# A nanobody against a Bacillales acylphosphatase

The starting design is a nanobody (VHH) that sits across a helix and the neighboring strands of its target, an acylphosphatase from Bacillales. All structures and changes in binding described here come from computation, not experiment.

Target: MNKRAHIKMHGDVDGVGFRFLVKQKAQSLGLKGYCKKKENKHIVIDIEGALNDLEELVEYIQKGVSPLSATNAFEIEFFDDLKGYTSMQSDIV

Starting design: QLQLVESGGGLVQAGGSMRLSCAASRNILHIMVGWHRQAPGKQRELVAKVFREAINYADSVKGRFTISRDNTKNTVYLQMNSLKVEDTAVYYCAALDFADNRYYWGQGTQVTVSS

Predicted structure:
Amino acid sequence: MNKRAHIKMHGDVDGVGFRFLVKQKAQSLGLKGYCKKKENKHIVIDIEGALNDLEELVEYIQKGVSPLSATNAFEIEFFDDLKGYTSMQSDIV
Amino acid sequence: QLQLVESGGGLVQAGGSMRLSCAASRNILHIMVGWHRQAPGKQRELVAKVFREAINYADSVKGRFTISRDNTKNTVYLQMNSLKVEDTAVYYCAALDFADNRYYWGQGTQVTVSS
Repeated sequence: MNKRAHIKMHGDVDGVGFRFLVKQKAQSLGLKGYCKKKENKHIVIDIEGALNDLEELVEYIQKGVSPLSATNAFEIEFFDDLKGYTSMQSDIV
Repeated sequence: QLQLVESGGGLVQAGGSMRLSCAASRNILHIMVGWHRQAPGKQRELVAKVFREAINYADSVKGRFTISRDNTKNTVYLQMNSLKVEDTAVYYCAALDFADNRYYWGQGTQVTVSS
């Protein structure tokens, strides 16, 4: 079953290392989407694939790869509508 | 469908301990489960959550509260130590089931910490 996860991370963090690690993990899981830094020190992840692979990514993020492990800094919503991403992208080099 | 029933609340003196339980009507291994609380006149806030082996706490409770689960009983616990008056609130168990995109909430249990 394929789903899309939209994850918002709030807080005072420059997530270059975080965004790189999320991209790497997502690619290893065959997930596709994006991970980008937004204004106001937010990081947004929009990513789709098999539900089990998404769950593994969510656990990876929650285990403390993120410097923003506080409960209110990590919001997630799941959707059935897929956007048809063809790659996993990030706004880092 | 998922039903959540909290228990274990009550009255406790400051500095004391209390354990809350959240019994789920089915397996919770692949479900994100957390504890929220709402004090009078305040907004509801997340206290702790667990998903698979990942655990997170609010800064206000780190080192004092411990979330755990027993998958054989489909139950999540919140052990609360070194309780303070400001921990007084209704505590809610909540779950996010990724397969159906739904949040589920319990009815809440009152915790009152007296000085």

Residues are numbered sequentially along each chain, not by an antibody scheme. The binder's CDR1 reaches Glu55 on the target helix, while CDR2 lies along that helix from Glu55 to Lys63. CDR3 spans the helix and the target's strand residues Lys3 and Phe78. Each candidate carries substitutions in the parent sequence, meaning the best binder design up to that point.

## CDR2 and the target helix

What does Ala54→His do in CDR2?

The candidate scores far below the parent sequence. Ala54 rests against target Glu59, Gln62 and Lys63, and its backbone hydrogen-bonds to Gln62. With histidine there is no reliable model of the complex, perhaps because a ring cannot fit where a methyl group does.

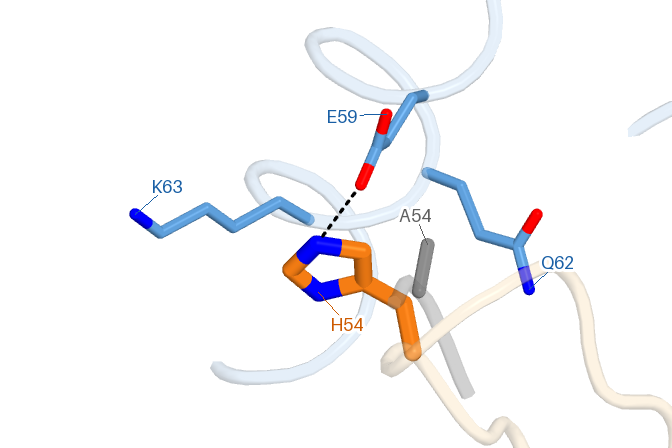
Ala54→His beside target Glu59, Gln62 and Lys63, with the old side chain gray, the new one orange and target residues blue. Only one of the repeated predictions is pictured each time, with dashes for its possible hydrogen bonds; a bond that most other predictions lack is treated as absent in the text.

How does Phe51→Arg fare?

It yields a much poorer predicted binder that cannot be placed with confidence. The binder's Phe51 covers target Val58 and the flanking Glu55 and Glu59. Although those acids might seem to invite arginine, the spot probably needs a nonpolar ring against the valine and the glutamates' carbon stems.

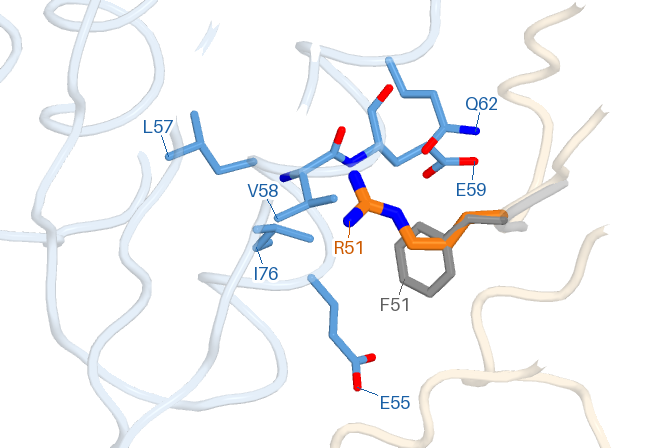
Phe51→Arg, laid onto the parent's pose, near target Glu55, Val58 and Glu59.

What happens when Arg52→Asp accompanies Phe98→Tyr?

The pair underperforms heavily in silico, with no dependable pose. In the parent, Arg52 forms a salt bridge with target Glu59, and Phe98 of CDR3 nestles against target Glu55, Val58 and Phe78. Aspartate may repel Glu59, and tyrosine may bury a polar hydroxyl, but their effects cannot be separated.

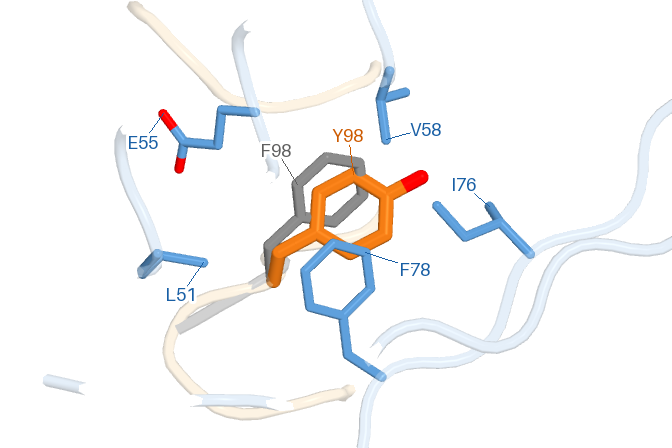
Phe98→Tyr, laid onto the parent's pose, among target Glu55, Val58 and Phe78.

## CDR1 and CDR3, from helix to strands

What comes of His30→Arg in CDR1?

This candidate is a better predicted binder and becomes the parent sequence. His30 hydrogen-bonds to target Glu55, whereas arginine forms a salt bridge with it and hydrogen-bonds to target Asn52. Longer reach and a steady positive charge likely suit this acidic helix. Elsewhere, binder Met32 and Lys49 gain contacts with target Phe74, which may contribute.

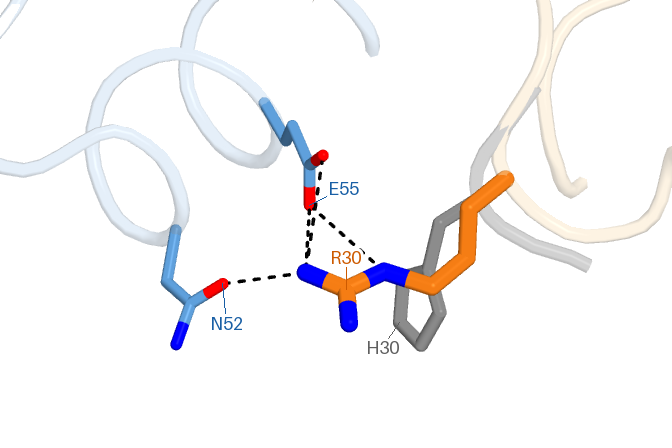
His30→Arg beside target Asn52 and Glu55.

How does Asn101→His in CDR3 compare?

It scores far below the parent. Asn101 hydrogen-bonds to target Lys3 and Asp80 while lying against Phe78 and Phe79. The histidine variant has no trustworthy pose, suggesting that its ring is too bulky for this niche.

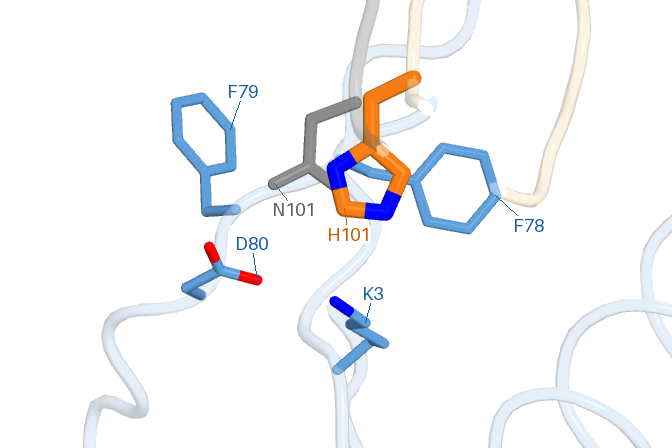
Asn101→His with target Lys3, Phe78, Phe79 and Asp80.

What is the effect of Phe98→Leu?

Predicted binding is much poorer. In this parent, Phe98 touches target Leu51, Glu55, Val58 and Phe78, with a backbone hydrogen bond to Lys3. Leucine leaves the complex uncertain: it is hydrophobic too, but probably lacks the breadth to span helix and strand.

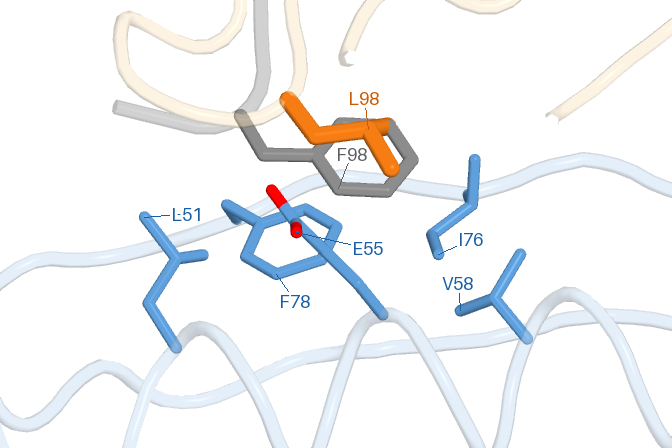
Phe98→Leu among target Leu51, Glu55, Val58 and Phe78.

## Around target Gln62 and the nearby strand

Where does Ile55→Thr in CDR2 leave the design?

It outperforms the parent sequence in silico and is carried forward. Both isoleucine and threonine only graze target Gln62, so the contacts do not explain the gain.

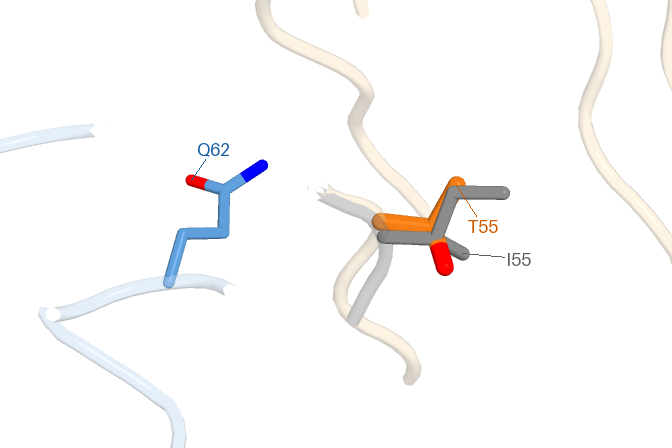
Ile55→Thr near target Gln62.

What about Leu96→Val in CDR3?

The result is a far poorer predicted binder. Leu96 leans on target Phe78, while valine keeps no lasting contact with the target. Being a carbon shorter, it apparently cannot reach the ring.

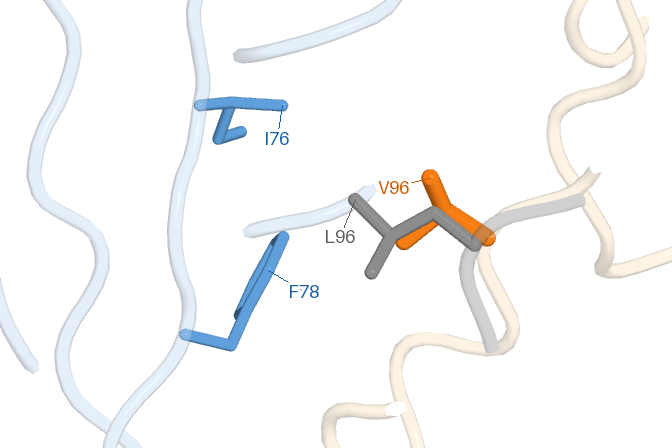
Leu96→Val beside target Ile76 and Phe78.

How does Glu53→His in CDR2 score?

It comes out about level with the parent, which is retained. Either residue hydrogen-bonds to target Glu59 through its own backbone, and the starting design's salt bridge from Glu53 to target Lys63 is already absent in this parent. That may be why the side chain matters little. Binder Lys49 adds a backbone hydrogen bond to target Gln62, without evident benefit.

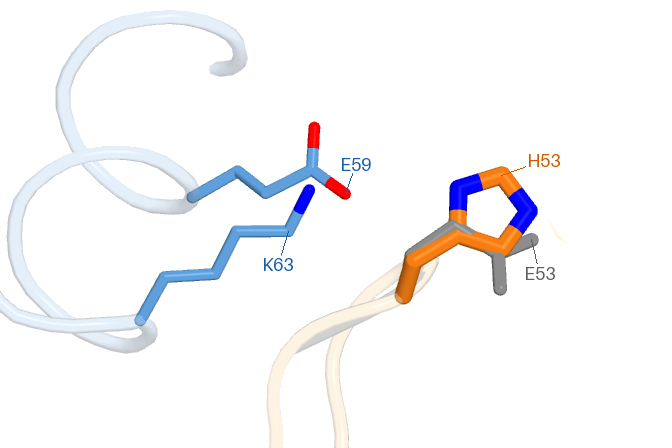
Glu53→His near target Glu59 and Lys63.

What follows from Lys49→Gly in CDR2?

The candidate falls far below the parent and has no convincing placement. Lys49 lies against target Gln62 and Phe74 and hydrogen-bonds to the Phe74 backbone. Glycine has no side chain to make these contacts and may also loosen the loop.

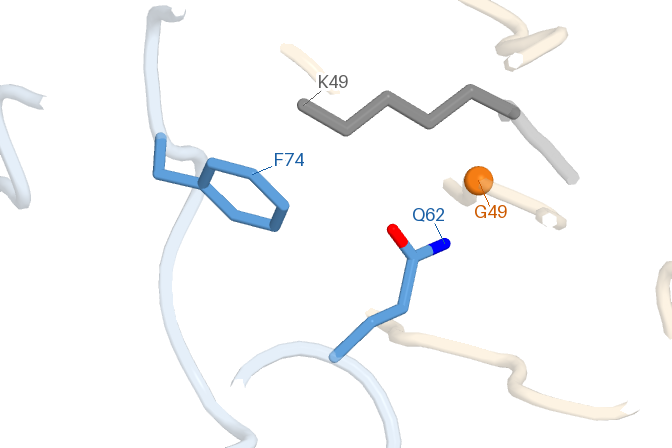
Lys49→Gly beside target Gln62 and Phe74.

## Around target Glu55

How do Phe51→Asn and Thr55→Asn fare together?

They underperform by a wide margin in silico, leaving the pose unresolved. Binder Phe51 covers target Glu55, Val58 and Glu59, while binder Thr55 only brushes Gln62. Losing the ring seems the likelier cause, though position 55 can also affect the outcome despite its scant contact.

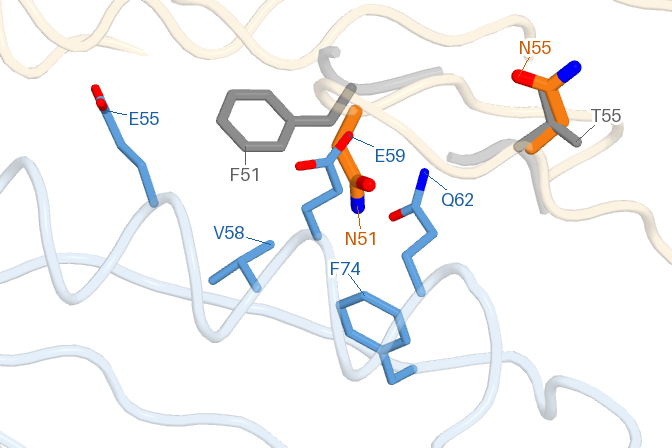
Phe51→Asn and Thr55→Asn, laid onto the parent's pose, near target Glu55, Val58, Glu59 and Gln62.

And Phe51→His combined with Tyr103→Ser?

This is a much poorer predicted binder, with no reliable complex. Histidine offers the target helix a smaller, more polar ring than phenylalanine. In CDR3, serine is probably too short to keep Tyr103's hydrogen bond to the backbone of target Ile76. Either change could be responsible.

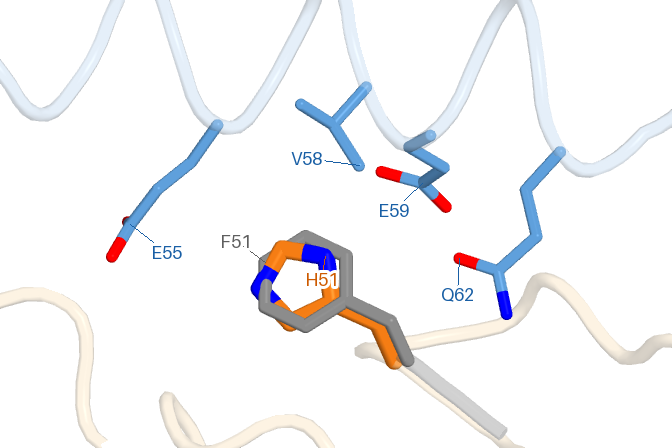
Phe51→His with target Glu55, Val58, Glu59 and Gln62.

What does Arg30→Phe do?

It scores far below the parent, and its position on the target is uncertain. Phenylalanine can supply neither arginine's salt bridge to target Glu55 nor its hydrogen bond to Asn52. Since histidine also bonds to Glu55, the site appears to favor a polar donor.

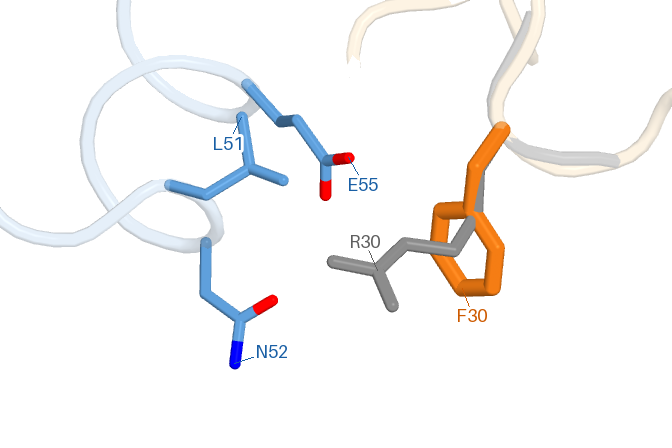
Arg30→Phe, laid onto the parent's pose, near target Leu51, Asn52 and Glu55.

## CDR3 beside target Lys3 and Asp80

What results from Asp100→Glu with Asn101→Ser?

The candidate scores above the parent sequence and replaces it. Asp100 has no stable target contact, and Glu100 just skims target Lys3. Ser101 preserves asparagine's hydrogen bonds to target Lys3 and Asp80 and its packing against Phe78 and Phe79. Elsewhere, binder Met32 meets target Ile76, and binder Arg52 gains packing and a salt bridge with target Glu55. The binder may settle more closely, but neither substitution can be credited alone.

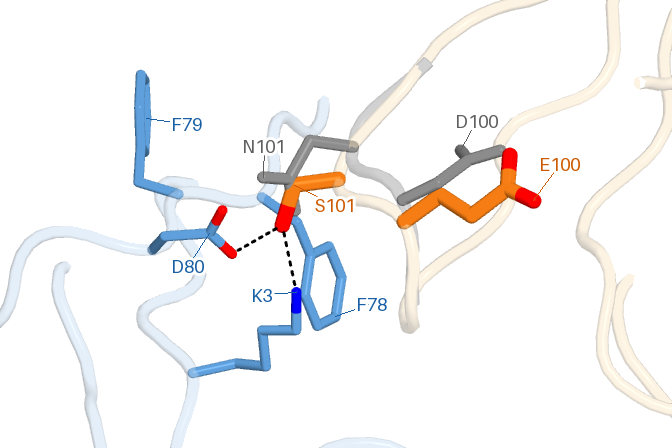
Asp100→Glu and Asn101→Ser with target Lys3, Phe78, Phe79 and Asp80.

How does Ser101→Tyr compare?

It greatly underperforms in silico and gives no credible pose. Tyrosine keeps a hydroxyl but carries it on a large ring, probably overshooting serine's partners, target Lys3 and Asp80. With asparagine and serine accommodated and histidine disfavored, size looks like the constraint.

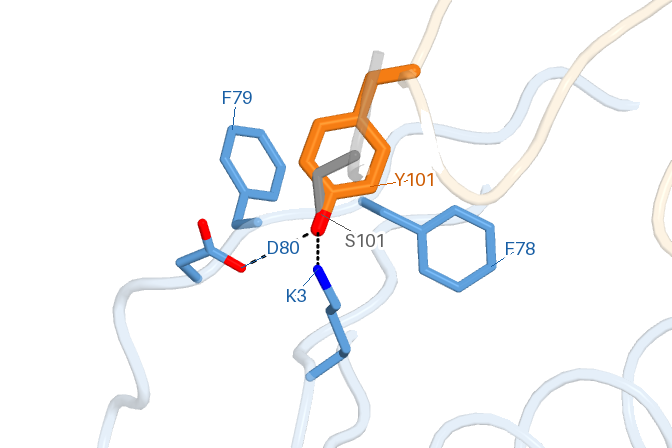
Ser101→Tyr with target Lys3, Phe78, Phe79 and Asp80.

## The helix from target Leu51 to Glu59

What happens with Phe98→Ile?

The candidate is a far poorer predicted binder. Isoleucine keeps contact with target Phe78 and touches Leu51, but gives up phenylalanine's hold on Glu55 and Val58. Binder Arg52 also loses target Glu55, and binder Leu96 loses target Ile76, suggesting that the ring helps seat other parts of the interface.

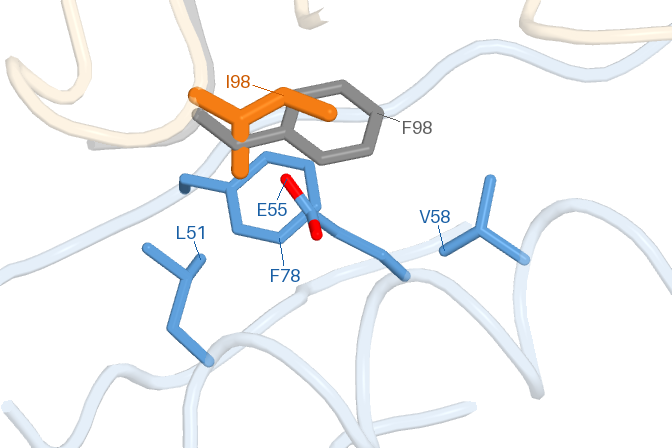
Phe98→Ile among target Leu51, Glu55, Val58 and Phe78.

Where do Arg30→Glu and Phe51→Leu place the design?

Together they score far below the parent, with no well-defined complex. Glutamate puts a like charge near target Glu55, arginine's salt-bridge partner, while leucine removes the ring lying on target Glu55 and Glu59. Repulsion and poorer packing are both plausible, in unknown shares.

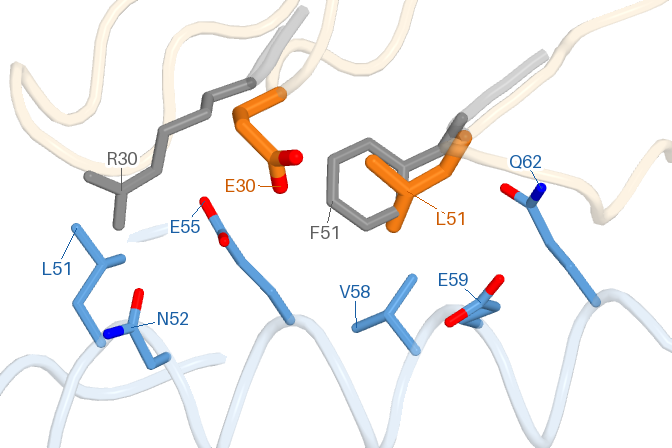
Arg30→Glu and Phe51→Leu, laid onto the parent's pose, near target Asn52, Glu55, Val58 and Glu59.

## The whole interface

The best design carries His30→Arg, Ile55→Thr, Asp100→Glu and Asn101→Ser. It is a far better predicted binder than the start, and its interface is modelled with confidence.

Final design: QLQLVESGGGLVQAGGSMRLSCAASRNILRIMVGWHRQAPGKQRELVAKVFREATNYADSVKGRFTISRDNTKNTVYLQMNSLKVEDTAVYYCAALDFAESRYYWGQGTQVTVSS

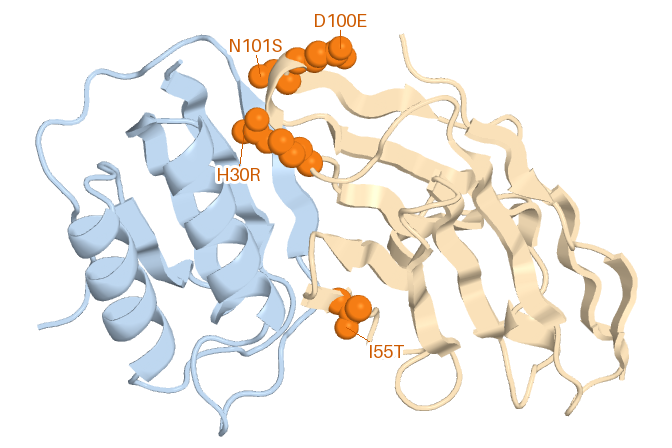
The final complex, with the target pale blue, the binder pale orange and side chains that differ from the start as orange spheres.

Along the target's acidic helix, the predictions favor positive charge: binder Arg30 pairs with Glu55, and Arg52 with Glu55, Glu56 and Glu59. They also favor phenylalanine at binder position 51, against the helix, and at 98, between target Val58 and Phe78.

Toward the strands, reach seems to count. Binder Leu96 meets target Ile76 and Phe78, while binder Lys49 and Tyr103 hydrogen-bond to the target backbone at Phe74 and Ile76, respectively. Other binder positions favor small residues, with alanine at 54 and a compact polar side chain at 101. Threonine is preferred to isoleucine at 55 for no evident reason, and 53 accepts either glutamate or histidine.

The predictions argue against bulky rings at binder positions 54 and 101, shortened side chains at 49 and 96, and replacing either Phe51 or Phe98. Acidic residues at 30 and 52 also look unfavorable, although that evidence comes only from paired substitutions.